A minibinder for an archaeal molybdopterin adenylyltransferase

A tryptophan offers its broad indole ring from a helix of archaeal molybdopterin adenylyltransferase, the target of this 66-residue minibinder. Beside it runs a largely nonpolar surface bordered by lysines and glutamates. All structures and binding effects described here are computed rather than measured.

Target sequence: MDTSLLHKESVQSSYKYAILTISTSRFEKYGKTDRPERAEDASGKLIWGMAQVQGSRVVHYELIPDNIDTIRESIKNCLYSEADVIISTGGTGLSPDDVTIEAVSPFIEKDMPGFGELLRHKIIEQVGNSVMLTRAVAGIARGKVIFCLPGSPNAVKLALELILPEMGHVLKHVKGQ

Starting binder: SDEDERRREEEEMSEEDEEVIELLADILKSYLKKRNGGGDDDSDSKFTEEDMKKIAKSILKDFDEN

Predicted structure:
């Protein structure tokens, strides 16, 4: 299998991922699901695929609506779980319904503002000054790292290109190593 | 009919899956370049776009079965 060669040469550690897809339209269409393919969730599939490239596991997937209380419950459950990394996608824009960052912010103990800066730097070549509308955050909470990503698969791809090579370094700092 | 749902999972490629494969192949290519120190002055690339897509497709098949 081709991925076994990547595991032997590319990754030194495996991690546990929780994936939260925030999308009211998908939630209304598909309901609760624990698999991204059942919700036609390209961004969720991409995050899960990245975990596989790294030799890691997805221990939780959830599709949730853009509701601040619902997002907070799901984040809290992930923070008390075995996950090392929590990645959300969706709900980071500037409309009144975009509440993911507001829901997650109270849990963040240490911000990682460089993540959003680097992501917008990658996106600006595609969309120009419209990148100022893009929000993405990362931070540390309860010994875990949280990334809140935009919902589009292309933005998720660009974010994962930043995240994948740095995950070991980030988690080493989170664990005080 | 109903038994074909699992077979579709293994055989069928949707437009969404094609998009995910392309994007995952891009992530993989970026990751391998970075691990090689960013140098890619080879005139004869070892991995083609089709090679990366094949690896990405294999990853997605393992995901769908797990």
């Amino acid at each position: 299998m081709d991925t076994s060669l990547l595991h032997k040469e590319s990754v030194q550690s495996s991690y546990k991922y929780a994936i939260l897809t925030i999308s009211t339209s998908r939630f209304e269409k598909y309901g609760k699901t624990d698999r991204p393919e059942r919700a036609e969730d390209a961004s969720g599939k991409l995050i899960w695929g990245m975990a596989q490239v790294q030799g890691s596991r997805v221990v939780h997937y959830e599709l949730i609506p853009d509701n601040i209380d619902t997002i907070r419950e799901s984040i809290k459950n992930c923070l008390y779980s075995e996950a090392d990394v929590i990645i959300s996608t969706g709900g980071t824009g500037l409309s009144p319904d975009d509440v993911t960052i507001e829901a997650v912010s109270p849990f963040i103990e240490k911000d990682m503002p460089g993540f959003g800066e680097l992501l917008r730097h990658k996106i600006i070549e595609q969309v120009g000054n419209s990148v100022m509308l893009t929000r993405a955050v990362a931070g540390i909470a309860r010994g875990k790292v949280i990334f809140c990503l935009p919902g589009s698969p292309n933005a998720v791809k660009l974010a994962l290109e930043l995240i994948l090579p740095e995950m070991g370094h980030v988690l080493k700092h989170v664990k005080g190593q | 009919s109903d038994e074909d749902e699992r077979r579709r999972e293994e055989e069928e490629m949707s437009e969404e899956d094609e998009e995910v494969i392309e994007l995952l192949a891009d992530i993989l290519k970026s990751y391998l370049k970075k691990r090689n120190g960013g140098g890619d002055d080879d005139s004869d690339s070892k991995f083609t776009e089709e090679d990366m897509k094949k690896i990405a497709k294999s990853i997605l098949k393992d995901f769908d079965e797990n």

The binder's second helix lays Val20, Leu23, Leu24 and Ile27 around target Leu46, while its acidic residues pair with target Lys45 and Lys157. Its third helix brings Phe63 against the tryptophan, target Trp48. Each mutant is made from, and compared with, the best binder so far, called the working design.

Under p.Lys34His, p.Phe47Gln and p.Asn66Gln, predicted affinity goes up. Binder His34 still rests on target Pro165 but gives up the lysine's salt bridge to Glu166. Binder position 47 makes no steady contact before or after, and Gln66 loses a backbone hydrogen bond to target Arg35. Binder Leu28 newly meets target Val53, but the contacts do not clearly explain the gain. All three mutations enter the working design.

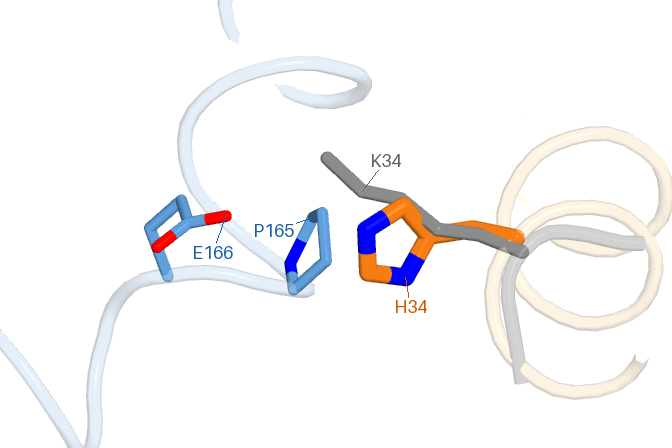
The p.Lys34His site, with the old side chain gray, the new one orange, and target Pro165 and Glu166 blue. Each close-up shows one of several predicted models, with close polar atoms joined by dashes; the text follows the consensus of the predictions, so the two can differ.

Consider p.Glu16Lys, p.Asp51Ser and p.Ile59Val, which leave predicted binding about the same. Reversing the charge at binder position 16 trades a salt bridge with target Lys45 for one with Glu40. Binder Val59 adds contact with target Gly49 and Val53, while position 51 stays off the interface. None is kept.

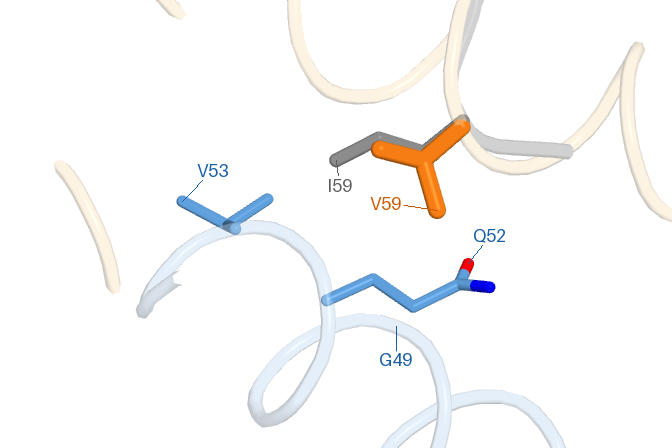
The p.Ile59Val site with target Gly49, Gln52 and Val53.

For p.Ser30Arg, p.His34Phe and p.Phe63His, the computed result is a loss of binding. Binder Arg30 pairs with target Glu161 but approaches the like charge of Lys122, and Phe34 stays on target Pro165. Binder His63 hydrogen-bonds to target Glu37 and Trp48 while losing Arg35 and Lys45. The new polar bonds may not repay the cost of shedding water.

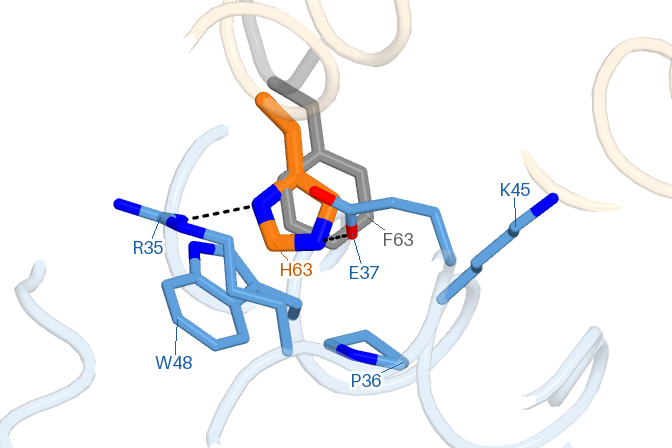
The p.Phe63His site with target Arg35, Pro36, Glu37, Lys45 and Trp48.

Modelled binding by the mutant carrying p.Glu16Gln, p.His34Tyr and p.Gln66Asp resembles that of the working design. Binder Gln16 replaces the salt bridge to target Lys45 with a hydrogen bond and removes a like-charge encounter with Glu40, perhaps an even trade. Binder Tyr34 adds a hydrogen bond to target Glu166, and Asp66 finds no steady partner. The working design stands.

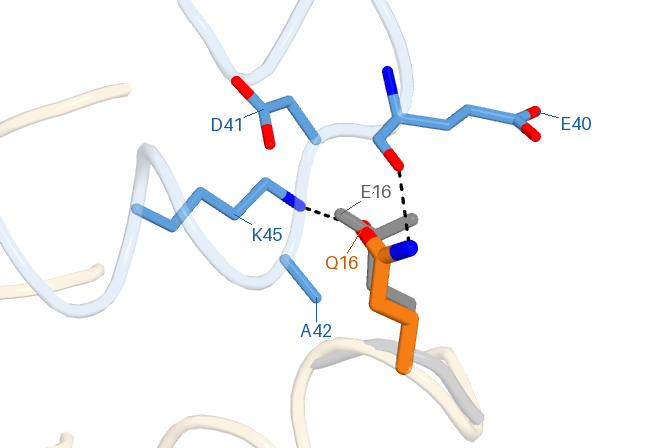
The p.Glu16Gln site with target Glu40, Ala42 and Lys45.

If p.Leu23Ala, p.Leu24Pro and p.Ser30Gln are made, the working design is expected to remain by far the better binder. The mutant cannot be placed reliably on the target. Alanine shortens a side chain that lay against target Leu46, Pro153 and Lys157, and proline, lacking an amide hydrogen, probably disrupts the helix facing target Gly49. Their effects cannot be separated from the change beside target Glu161.

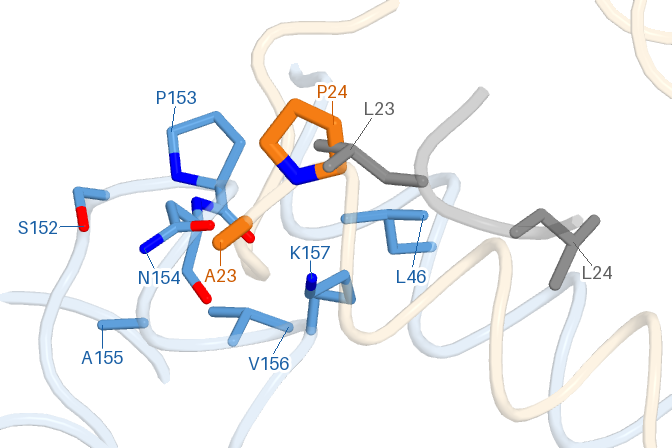
The p.Leu24Pro and p.Leu23Ala sites, laid onto the earlier pose, with target Leu46, Pro153 and Lys157.

Under p.Asp44Gln, predicted affinity holds steady. Neither side chain at this binder loop position engages the target steadily, which may explain the tolerance. The mutation is not carried forward.

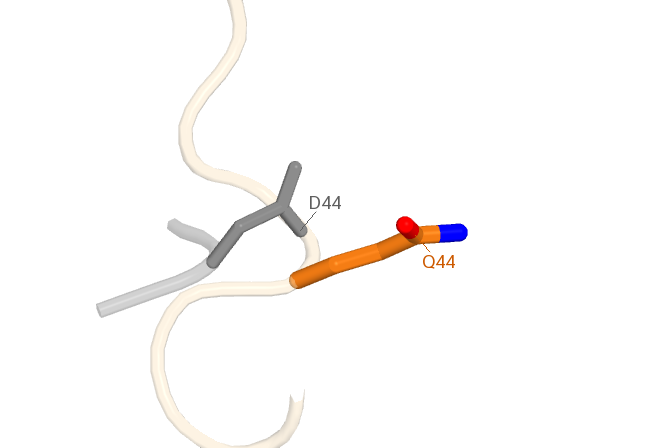
The p.Asp44Gln site, with no target residue near enough to draw.

Take p.Glu19Asp, p.Arg35Phe and p.Asp51Asn, which together hurt predicted binding. The shorter binder Asp19 no longer reaches target Pro153, and Phe35 forfeits the arginine's packing and salt bridge with target Glu9. Either loss could matter, while binder position 51 remains out of contact.

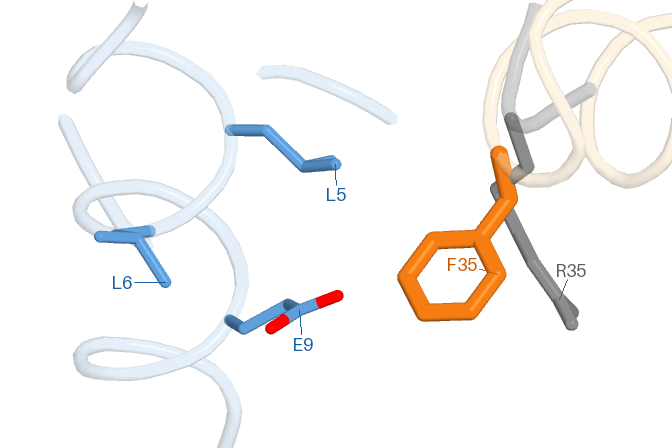
The p.Arg35Phe site with target Leu5, Leu6 and Glu9.

For p.Asp26Gly, p.Ile27Asp and p.Arg35Met, the result is a large loss of predicted binding, with no dependable bound arrangement. The mutations remove the charges that paired with target Lys157 and Glu9, and put a carboxylate where isoleucine met target Leu160. Glycine also tends to loosen helices, so several penalties may combine.

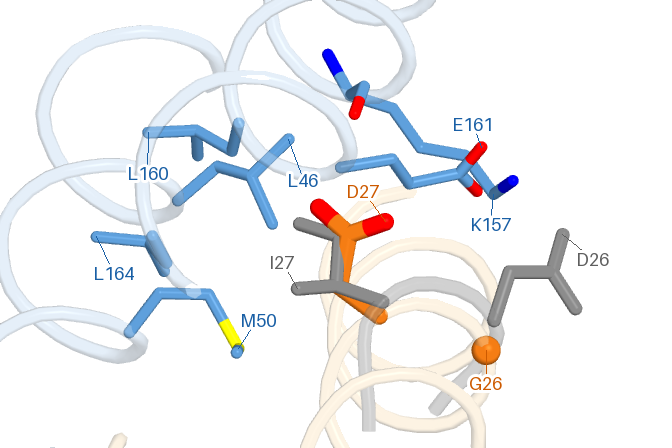
The p.Ile27Asp and p.Asp26Gly sites with target Leu46, Met50, Lys157 and Leu160.

Computed binding by the p.Phe63Met mutant surpasses that of the working design. Methionine keeps contact with target Lys45 and Trp48 but relinquishes Pro36, Glu37 and a backbone hydrogen bond to Arg35. A flexible nonpolar chain may settle against the indole better than the rigid ring of phenylalanine or histidine, suggesting that fit matters more than reach here. Met63 joins the working design.

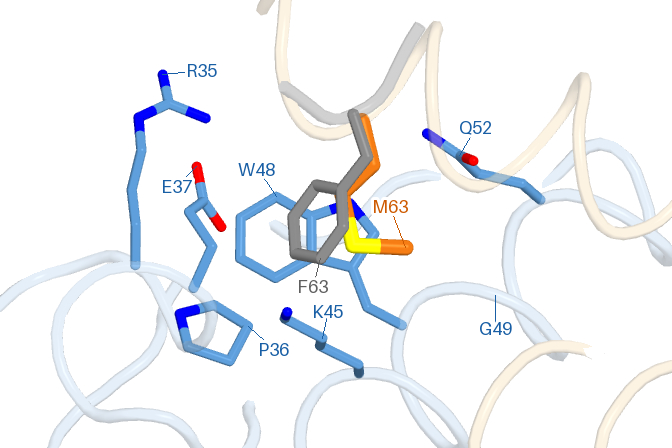
The p.Phe63Met site with target Pro36, Glu37, Lys45 and Trp48.

If p.Tyr31Thr is introduced, the working design is predicted to remain the stronger binder. Tyrosine extends from the second helix to target Leu164 and Pro165, whereas threonine only grazes Leu164. Binder Arg35 also loses its salt bridge to target Glu9. Shorter reach and threonine's weaker preference for helices are both plausible causes.

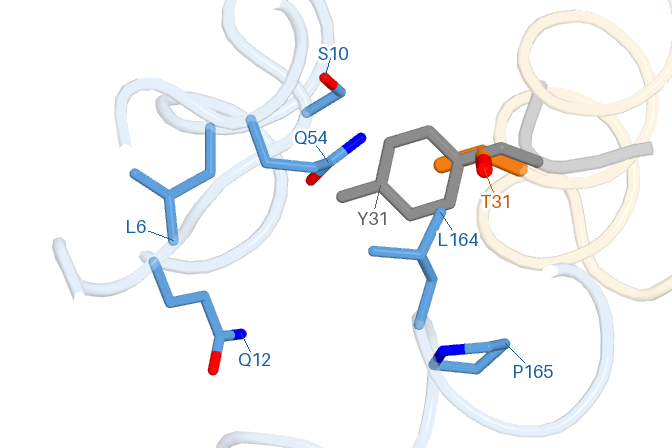
The p.Tyr31Thr site with target Leu6, Leu164 and Pro165.

Under p.Asp17Asn, p.Leu24Tyr and p.Arg35Met, modelled affinity falls sharply. Binder Asn17 holds target Lys45 by a hydrogen bond in place of a salt bridge, and Met35 touches target Leu6 and Glu9 without the former charge pairing. Binder Tyr24 hydrogen-bonds to the target backbone at Lys45 and Gly49, but its bulk may suit this close approach poorly.

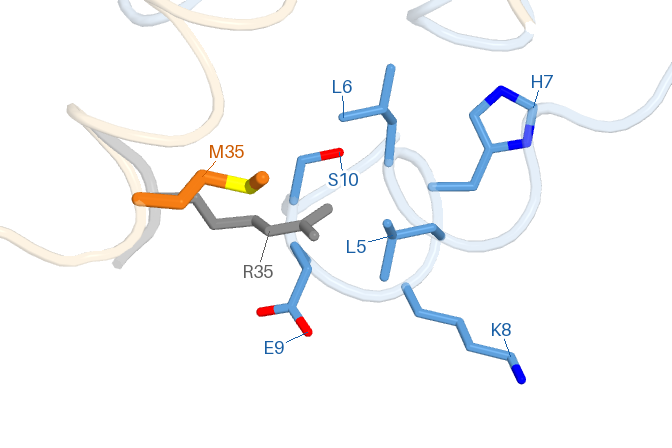
The p.Arg35Met site with target Leu6 and Glu9.

Consider p.Leu24Glu, which on its own weakens predicted binding. Leucine rested on target Gly49, whereas glutamate lies against Leu46 and Met50. These nonpolar neighbors offer no countercharge, so the likely cost is stripping water from the carboxylate.

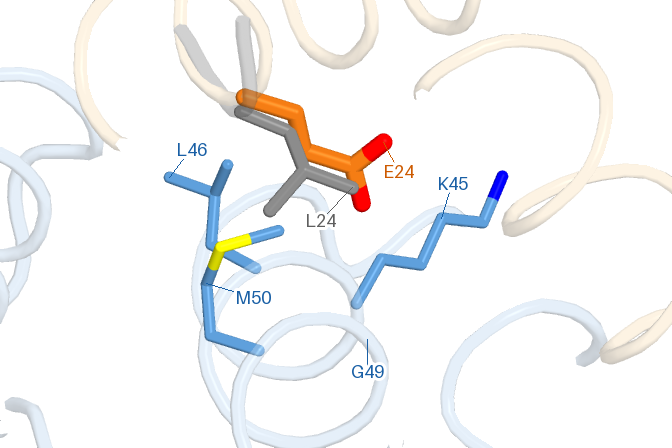
The p.Leu24Glu site with target Lys45, Leu46, Gly49 and Met50.

For p.Ser14Thr, p.Leu24Met and p.Ile59Val, the computed result is a gain in binding. Binder Met24 keeps target Gly49 and adds Leu46 and Met50, while Val59 shifts from target Gln52 to Gly49 and Val53. Binder Ile27 and Leu28 now reach target Met50 too, and loop position 14 remains out of contact. Fuller nonpolar packing is a reasonable explanation, although no mutation is isolated and Val59 earlier appeared in a neutral combination. All three are adopted.

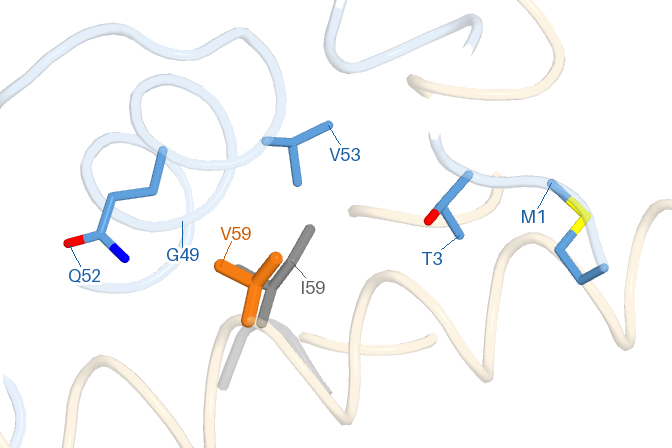
The p.Ile59Val site with target Thr3, Gly49, Gln52 and Val53.

Predicted binding by the mutant carrying p.Glu16Trp, p.Met24Asn and p.Arg35Leu trails far behind that of the working design. No reliable complex emerges. The binder loses side chains that formed salt bridges with target Lys45 and Glu9, and a short polar amide probably substitutes poorly for methionine against target Leu46 and Met50.

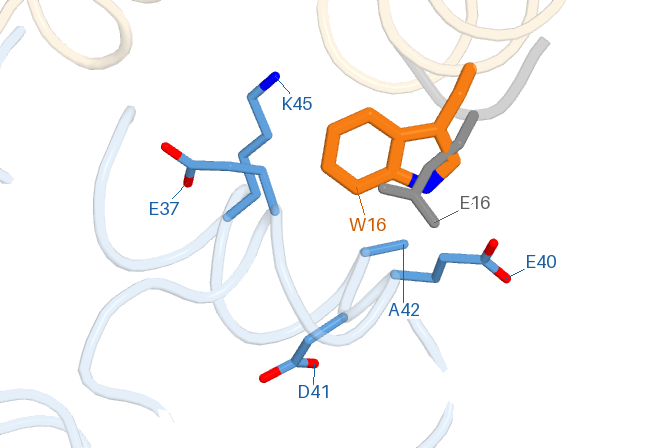
The p.Glu16Trp site with target Glu40, Ala42 and Lys45.

If p.Ile27Lys, p.Asp51Glu and p.Met52Lys are made, the working design is expected to bind far better than the mutant, whose placement is uncertain. Binder Lys27 brings charge to a position that contacted target Leu46, Met50 and Leu160, as aspartate did earlier with the opposite sign. Binder positions 51 and 52 had no steady target contact, though changing them could disturb the binder's own fold.

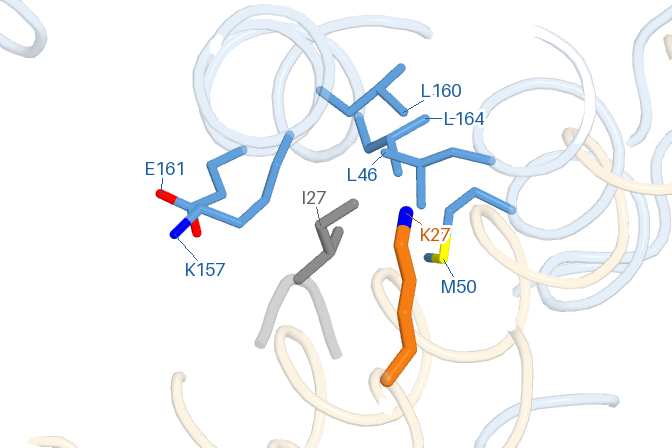
The p.Ile27Lys site, laid onto the earlier pose, with target Leu46, Met50, Lys157 and Leu160.

Under p.Leu23Gln, p.Ile27Ala and p.Arg35Thr, predicted affinity goes down. Binder Gln23 retains the leucine's partners and hydrogen-bonds to target Lys157, but Ala27 reaches only target Met50. Binder Thr35 loses target Glu9, and the salt bridge from binder Glu16 to target Lys45 also disappears. Thinner packing and lost charge pairs probably outweigh the new bond.

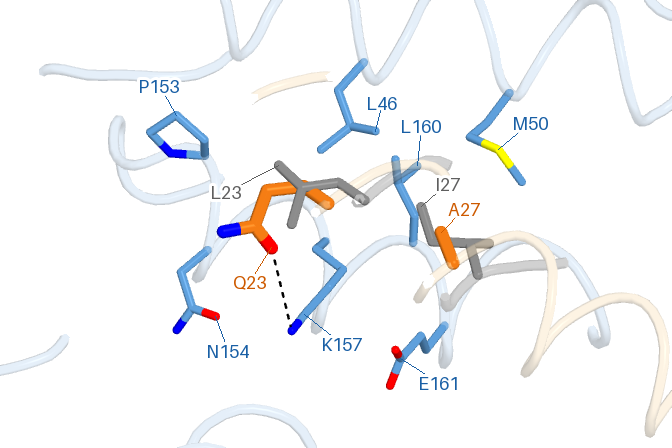
The p.Leu23Gln and p.Ile27Ala sites with target Leu46, Met50, Pro153 and Lys157.

Take p.Ala56Ile, which hurts modelled binding. Neither residue at this third-helix position steadily touches the target. Elsewhere, binder Leu28 gains target Val53 and binder Glu16 loses target Ala42, shifts that do not readily explain the result. The larger side chain may crowd the binder's own helices.

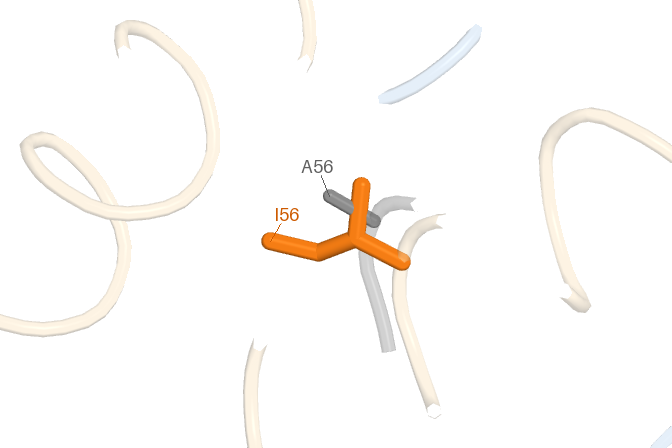
The p.Ala56Ile site, with no target residue near enough to draw.

The best design overall carries p.Ser14Thr, p.Leu24Met, p.Lys34His, p.Phe47Gln, p.Ile59Val, p.Phe63Met and p.Asn66Gln. It is predicted to bind far better than the starting binder, through a confidently modelled interface.

Final binder: SDEDERRREEEEMTEEDEEVIELMADILKSYLKHRNGGGDDDSDSKQTEEDMKKIAKSVLKDMDEQ

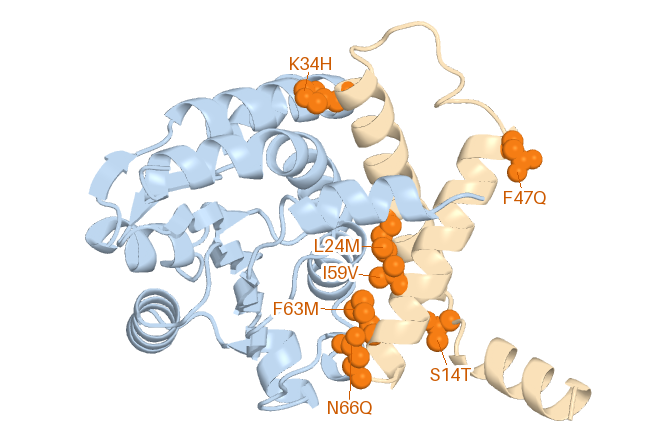
The whole final complex, with the target pale blue, the binder pale orange, and side chains that differ from the start as orange spheres.

The predictions favor a binder helix with a continuous nonpolar face, here Val20, Leu23, Met24, Ile27 and Leu28, covering target Leu46, Gly49, Met50 and Leu160. They prefer tyrosine to threonine at binder position 31, beside target Pro165. On the third helix they favor methionine at 63 against target Trp48 and a small residue at 56, and accommodate valine at 59. At the rim, the favored design pairs binder Glu16 and Asp17 with target Lys45, binder Asp26 with target Lys157, and binder Arg35 with target Glu9, although position 16 appears to accept other polar side chains.

The predictions disfavor a carboxylate at binder position 24. On the less direct evidence of combined mutations, they also disfavor proline, asparagine or tyrosine there, charge or a very short side chain at 27, and replacement of Arg35. Added hydrogen bonds bring no consistent predicted benefit on this surface, where well-fitted nonpolar side chains appear to carry the interface.